Engineer: The target is an HNH nuclease domain-containing protein, possibly a single domain of it: MASTEEDVAYFKRLFRYEGGTLIRKVTTSSRALAGDSVGCENNAGYLQVSVKSKPLYVHRIIWEMHNGPIPEGMEIDHINQVRTDNRIENLRLVSHQGNLKKPIDEQWQY

The starting nanobody, numbered sequentially along its chain, is: QVQLVESGGGLVQAGGSLRLSCTASGYTDGINYMAWYRQAPGKERELVAAILSGGDAAYADSVKGRFTISRDNTKNTVSLQMDSLKPEDTAVYYCNANVIRRALRRSENFWGQGTQVTVSS

Predicted complex (target, then binder):
């Protein structure tokens, strides 16, 4: 489900952004220590982190920390198609249909 | 390389309307989307509305149903129609162009100078 403004504020309390990664600002458990880098790769190759017991995508958190909540019906795509390269300049807003429909090379002709 | 010029800000009473305009010039190839962001005093900049090159529009929940983003036939000018304005909408509004640099496989963001919108009660 879409993040709220409150969710994004919470992400900013938990994490700081550093060159495509999230670094924990606070300790929340024995396995989530301040100073740790964030994210485990899932079966689809995306980095995920558990926040309030929900699995969230690191690239979505990064984008939202820079831009506010992702609007309904939109997704965040990796421009170079490397799913673990979460640098903000490698992330773009796309419609859900656009993200599923075309590789980045076909979309380049706008 | 992309220059963005906003216009249309001002002072308006609550319930009123304003229309912001943003014109892109320079090297405009590769624009992925154009958007409006806003920044209120003491707050961080937030996305208000975006229009993708394919024509799909997206809105922040706080403005949905009240604001409409549109692009003219040349795709160089983007407008934000702001209806039913509230004091909470008071902010500097910035035009943004997100440009994909194909050779570098990354995006760049270009920003206008900002235009003040003030909504009085």
């Amino acid at each position: 489900m879409a993040s709220t403004e409150e969710d994004v504020a919470y992400f900013k309390r938990l994490f700081r952004y550093e060159g495509g990664t999230l670094i924990r600002k606070v300790t929340t458990s024995s396995r989530a220590l301040a100073g740790d880098s964030v994210g485990c790769e899932n079966n689809a190759g995306y980095l995920q982190v558990s926040v309030k017991s929900k699995p969230l995508y690191v690239h979505r958190i990064i984008w939202e920390m820079h831009n506010g909540p992702i609007p309904e019906g939109m997704e965040i795509d990796h421009i170079n198609q490397v799913r673990t390269d979460n640098r903000i300049e490698n992330l773009r807003l796309v419609s859900h249909q656009g993200n599923l429909k075309k590789p980045i090379d076909e979309q380049w002709q706008y | 390389q992309v220059q963005l010029v906003e216009s249309g800000g001002g002072l308006v009473q609550a319930g009123g309307s304003l229309r912001l305009s943003c014109t892109a010039s320079g090297y405009t190839d590769g624009i992925n989307y154009m958007a409006w962001y806003r920044q209120a005093p003491g707050k961080e900049r937030e996305l208000v509305a975006a229009i993708l090159s394919g024509g799909d529009a997206a809105y922040a929940d706080s403005v949905k149903g009240r604001f409409t983003i549109s692009r003219d036939n040349t795709k160089n000018t983007v407008s934000l129609q702001m209806d039913s304005l509230k004091p909470e909408d008071t902010a500097v509004y910035y035009c943004n162009a997100n440009v994909i640099r194909r050779a570098l496989r990354r995006s760049e963001n270009f920003w206008g100078q900002g235009t003040q919108v003030t909504v009085s009660s």

Analyst: The structures and binding effects here are all computed, and none of these binders has been made or tested.

Engineer: The first trial is p.Asp56Glu. The binder's Asp56, in CDR2, rests against target Ser95 and hydrogen-bonds to it. What happens?

Analyst: Predicted binding is essentially unchanged, so the starting design stays. Glu56 keeps the hydrogen bond and reaches target Met74, while binder Leu52 gains contact with Ser95. The longer acid seems to do the same job.

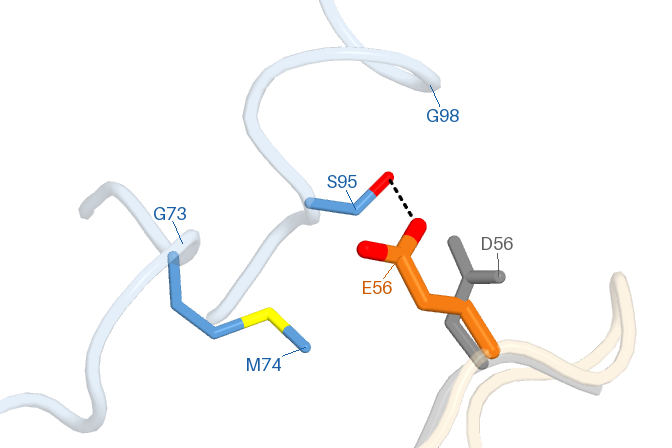
The p.Asp56Glu site with target Met74 and Ser95, showing the old side chain in gray, the new one in orange and target residues in blue. These views use one predicted model apiece and draw its polar contacts as dashes; the text goes by what most predictions agree on, which may be fewer bonds.

Engineer: What about p.Arg105Tyr? In CDR3, Arg105 lies against Asn80 in a target loop.

Analyst: It ranks about level and is not kept. Tyr105 also lies against Asn80, and binder Leu52 again picks up target Ser95. A positive charge appears unnecessary at 105.

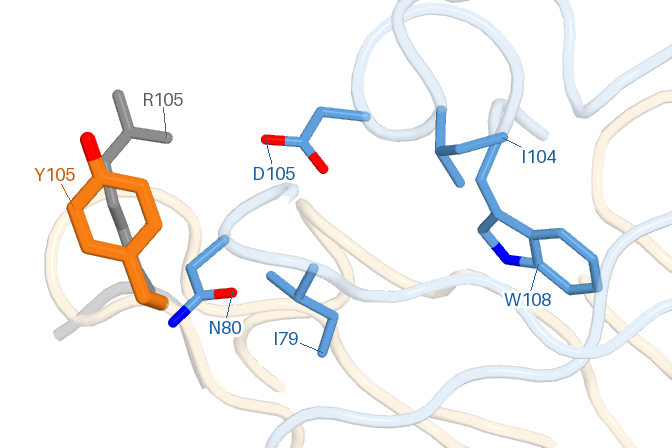
The p.Arg105Tyr site with target Ile79, Asn80 and Trp108.

Engineer: Next is p.Ala57Lys, in CDR2. Ala57 only grazes target Met74.

Analyst: The calculation favors it, making this the best design so far. Lys57 has just as little contact with Met74, so the contacts leave the gain unexplained.

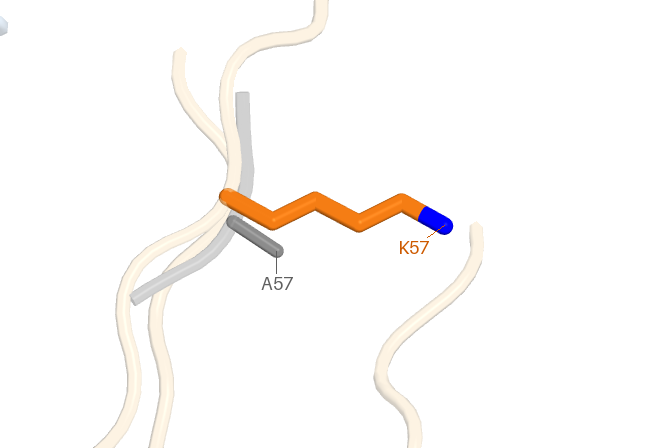
The p.Ala57Lys site, with no target residue near enough to be drawn.

Engineer: With Lys57 in place, how does p.Asp56Trp fare? Asp56 still has its hydrogen bond to target Ser95.

Analyst: It ranks far lower and is dropped. The variant has no reliable placement on the target. Possibly the bulky indole cannot fit where a small carboxylate meets the serine hydroxyl.

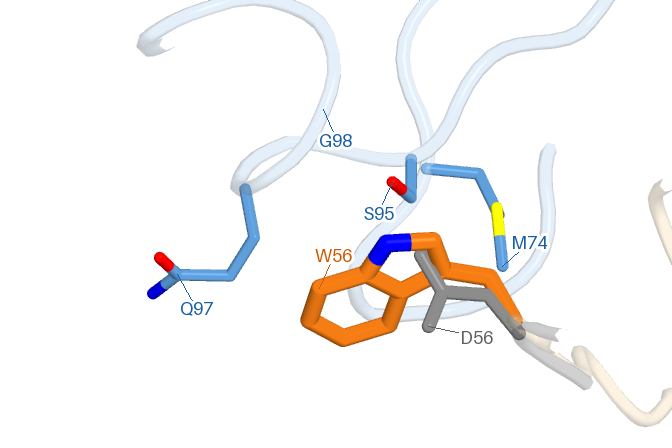
The p.Asp56Trp variant laid onto the earlier design's pose, with target Met74, Ser95 and Gln97.

Engineer: And p.Asp56Arg, at that same contact with Ser95?

Analyst: Predicted binding is much weaker, so Asp56 stays. Again the binding mode is uncertain. Arginine is long, positive and a hydrogen-bond donor, which suggests that this site prefers a more compact, acidic acceptor.

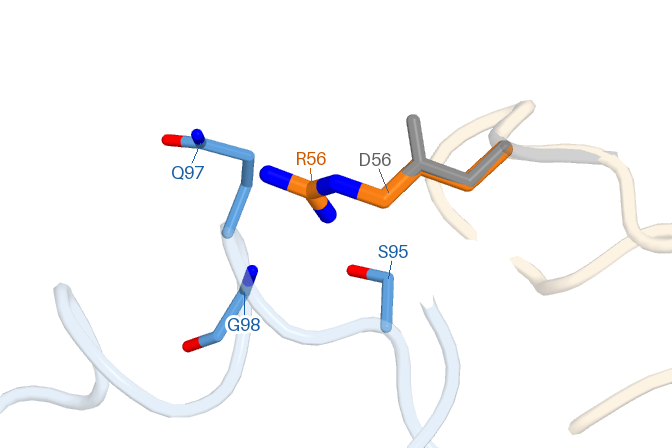
The p.Asp56Arg variant laid onto the earlier design's pose, with target Ser95, Gln97 and Gly98.

Engineer: In CDR3, Arg106 sits against Glu89 in a target helix. What does p.Arg106Leu do?

Analyst: The modelled interface improves, and Leu106 joins Lys57 in the best design so far. Leucine touches both Glu89 and Asn90 of the target. Elsewhere, binder Met34 and Arg71 gain contact with target Trp108. The arginine has no modelled salt bridge to lose, so a compact nonpolar side chain may simply fit better, though the distant contacts could contribute.

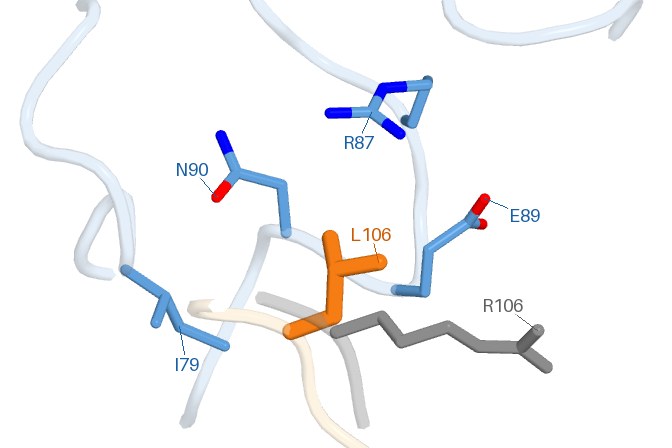
The p.Arg106Leu site with target Ile79, Arg87, Glu89 and Asn90.

Engineer: How does p.Asp56Glu behave on this background, where Asp56 still hydrogen-bonds to target Ser95?

Analyst: The ranking hardly moves, and Asp56 remains. Glu56 preserves both the packing and the hydrogen bond, supporting the idea that either acid serves.

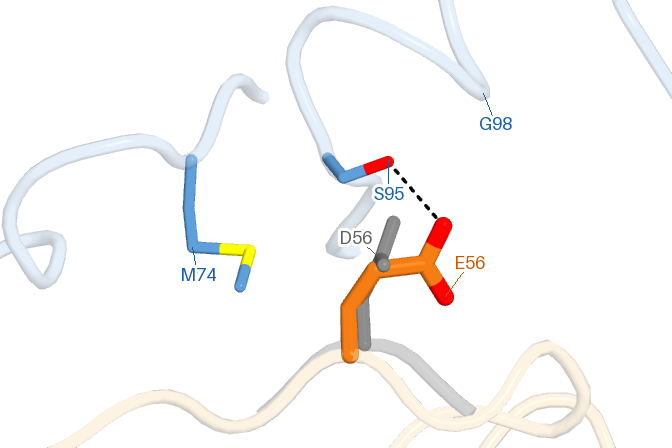
The p.Asp56Glu site with target Met74, Ser95 and Gly98.

Engineer: Then p.Gly54Arg, in CDR2. Gly54 has no consistent contact with the target.

Analyst: It is neither favored nor disfavored, and is left out. Arg54 reaches target Lys102, but that brings two positive charges together. The added packing and the repulsion may cancel.

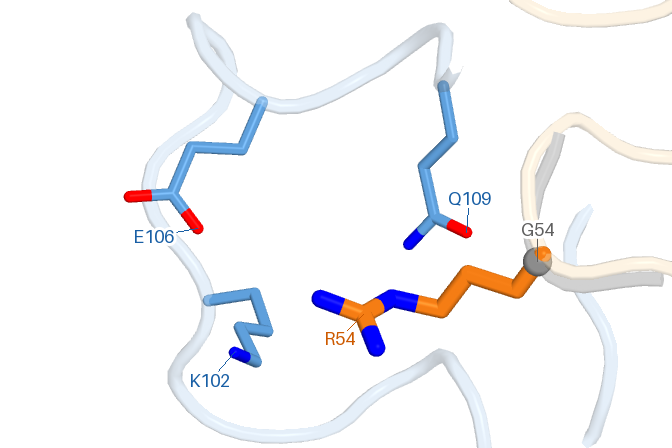
The p.Gly54Arg site with target Lys102, Glu106 and Gln109.

Engineer: What about p.Leu52His? In this design, CDR2's Leu52 nestles against the target's strand residues Met74, Val94 and Ser95.

Analyst: The calculation strongly disfavors it, so Leu52 stays. No dependable pose emerges for the variant. A polar imidazole is probably a poor substitute for leucine against the nonpolar methionine and valine.

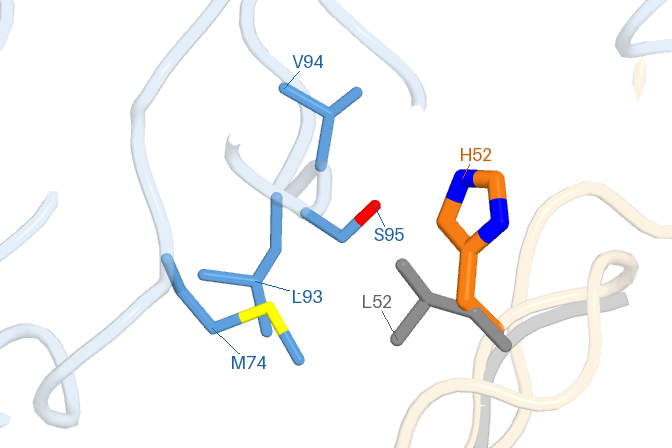
The p.Leu52His site with target Met74, Leu93, Val94 and Ser95.

Engineer: In CDR1, Tyr33 leans on target Leu93. How does p.Tyr33Asp compare?

Analyst: It is predicted to bind far more weakly and is discarded. Its position on the target is uncertain. Trading a broad aromatic ring for a short, charged group likely removes hydrophobic cover from Leu93.

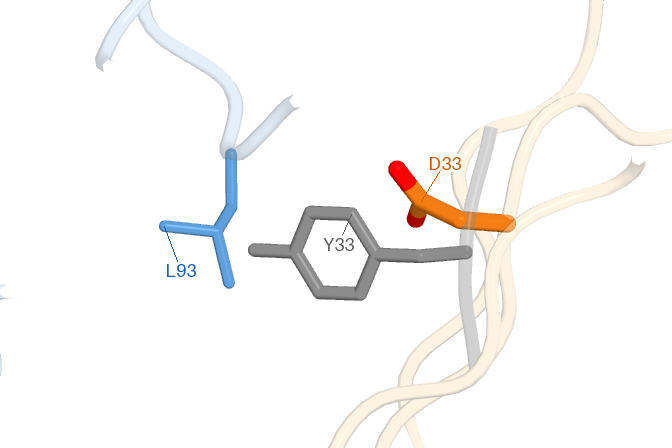
The p.Tyr33Asp site with target Leu93.

Engineer: Next comes p.Arg105Gly. Here Arg105 packs against target Asn80 and hydrogen-bonds to its backbone.

Analyst: The modelled interface deteriorates, so Arg105 is retained. Gly105 only brushes target Ile79, Asn80 and Asn90, and binder Leu106 loses contact with target Glu89. Since tyrosine is tolerated, the likely need is for a substantial side chain. Glycine may also loosen the loop.

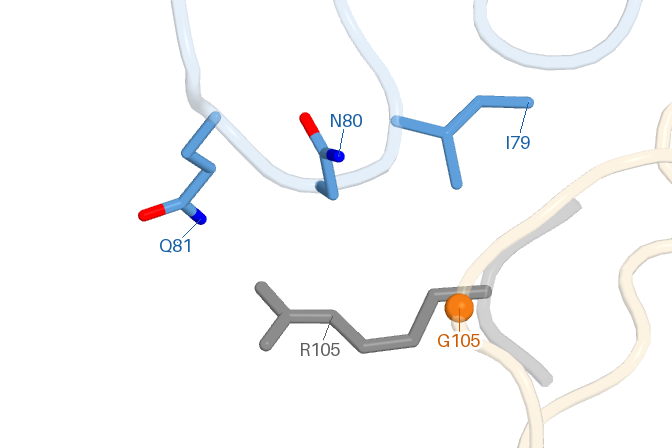
The p.Arg105Gly site with target Ile79, Asn80 and Gln81.

Engineer: And p.Ala50Leu? Ala50, in CDR2, makes only glancing contact with target Leu93.

Analyst: Predicted binding stays about the same, and the replacement is not adopted. Leu50 packs against Leu93, but the pose shifts. Binder Asn32, Tyr37 and Ser107 gain hydrogen bonds to the target backbone at Leu93, Asn67 and Leu91, respectively. Meanwhile, Tyr37 loses its earlier hydrogen bond and packing with Asn67, and binder Met34 leaves target Trp108. The gains and losses appear to balance.

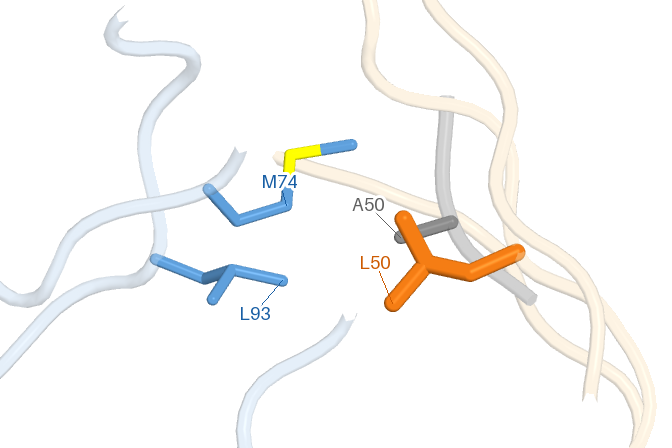
The p.Ala50Leu site with target Met74 and Leu93.

Engineer: What does p.Arg102Pro do? The binder's Arg102, in CDR3, lightly touches target Asp105.

Analyst: It ranks about equal, leaving the best design so far unchanged. Pro102 has no persistent target contact, which suggests that the arginine contributes little here.

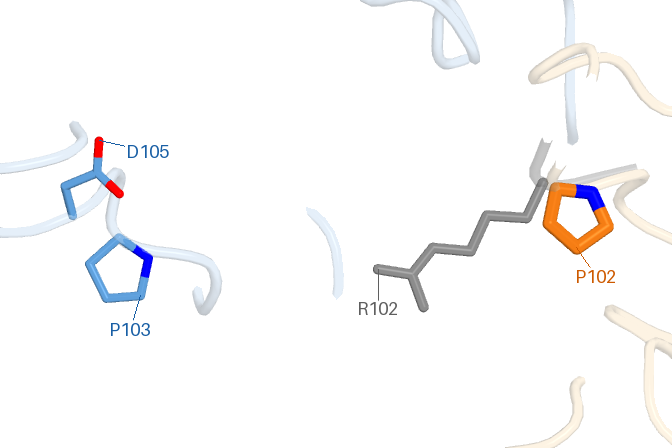
The p.Arg102Pro site with target Pro103 and Asp105.

Engineer: Now p.Lys57Trp, where Lys57 just grazes target Met74.

Analyst: It ranks much lower, and Lys57 stays. Trp57 also scarcely meets Met74, so the contacts do not explain the drop. With lysine ahead of both alanine and tryptophan, this position may act through charge or the shape of CDR2, but that is conjecture.

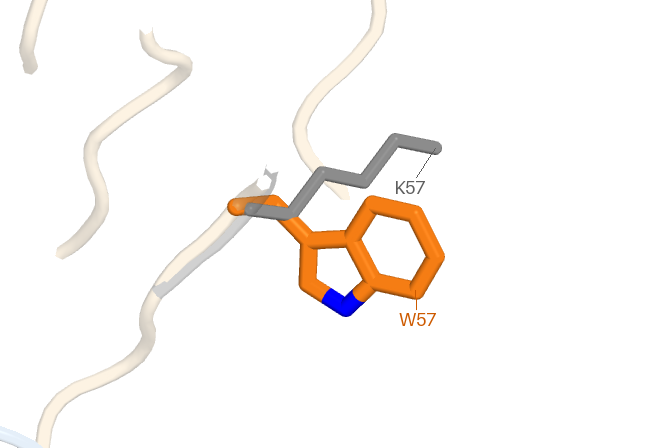
The p.Lys57Trp site, with no target residue near enough to be drawn.

Engineer: In CDR1, Asn32 lies against Arg92 on a target strand. What comes of p.Asn32His?

Analyst: It is predicted to bind more tightly and becomes the best design so far. His32 keeps the Arg92 contact and adds a hydrogen bond to the backbone of target Leu93. Binder Asn76 also gains a hydrogen bond to target Trp108. Binder Leu52 loses contact with target Met74, while binder Asp61 no longer sits near the like-charged target Glu72. The ring plausibly helps by combining packing with hydrogen bonding, although the other changes may share the credit.

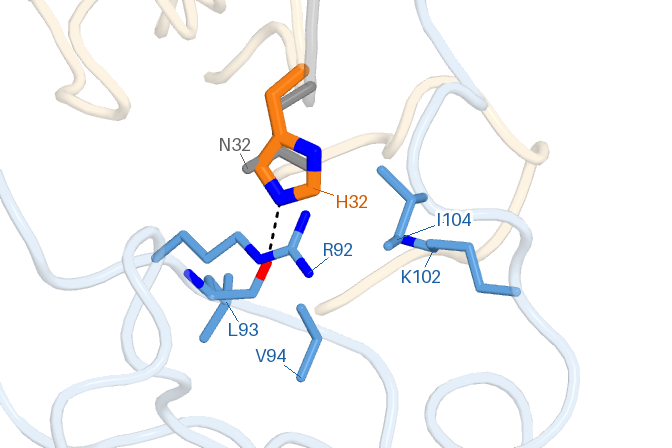
The p.Asn32His site with target Arg92, Leu93 and Val94.

Engineer: With His32 present, what about p.Arg105Tyr? Arg105 still rests on target Asn80.

Analyst: Predicted binding shows no real change, so Arg105 remains. Tyr105 touches target Ile79 as well as Asn80, yet the broader contact brings no evident advantage. Either large side chain seems adequate.

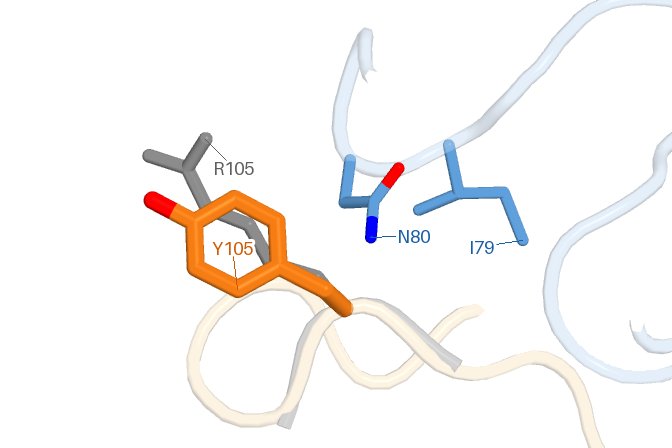
The p.Arg105Tyr site with target Ile79 and Asn80.

Engineer: Which design is best overall?

Analyst: The one carrying p.Asn32His/p.Ala57Lys/p.Arg106Leu. It ranks far higher than the start, and its interface is predicted with confidence. Its sequence is: QVQLVESGGGLVQAGGSLRLSCTASGYTDGIHYMAWYRQAPGKERELVAAILSGGDKAYADSVKGRFTISRDNTKNTVSLQMDSLKPEDTAVYYCNANVIRRALRLSENFWGQGTQVTVSS

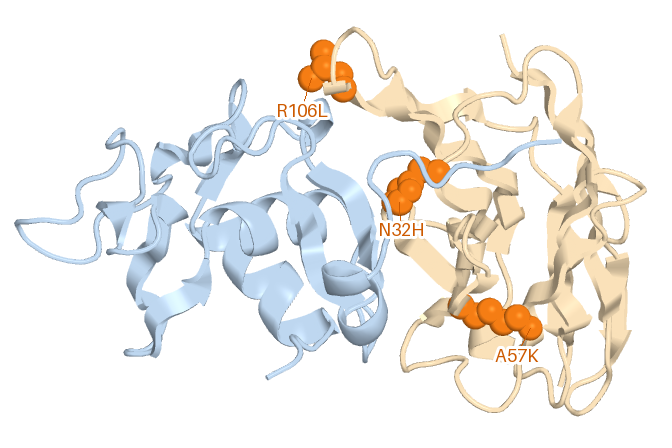
The whole final complex, with the target in pale blue, the binder in pale orange and the side chains that differ from the start as orange spheres.

Engineer: What does this target want from a binder?

Analyst: The predictions favor close complementarity along the target strand from Arg92 to Ser95. On the binder, that means histidine at 32 to reach the Leu93 backbone, nonpolar leucine at 52 against Val94, and an acid at 56 for Ser95. Tyr33 is worth keeping too, although its Leu93 contact is not evident in the final model. Lysine is preferred at 57, for unclear reasons.

In CDR3, they favor a large side chain at 105 against target Asn80, and leucine at 106 against target Glu89 and Asn90. Binder Ile100 rests on target Ile79 and Arg92, and binder Ser107 hydrogen-bonds to the Glu89 backbone.

Other modelled contacts go untested by replacement. Binder Tyr37 and Leu47 hydrogen-bond to target Asn67, while binder Glu44 and Lys64 form salt bridges with target Lys12 and Glu72, respectively. Binder residues including Ile31, Met34, Arg71 and Asn76 surround target Trp108.

The calculation argues against aspartate at binder position 33, histidine at 52, tryptophan or arginine at 56, tryptophan at 57 and glycine at 105. Extra contact alone, as at 50 and 54, brings no predicted gain when it comes with a shifted pose or a nearby like charge.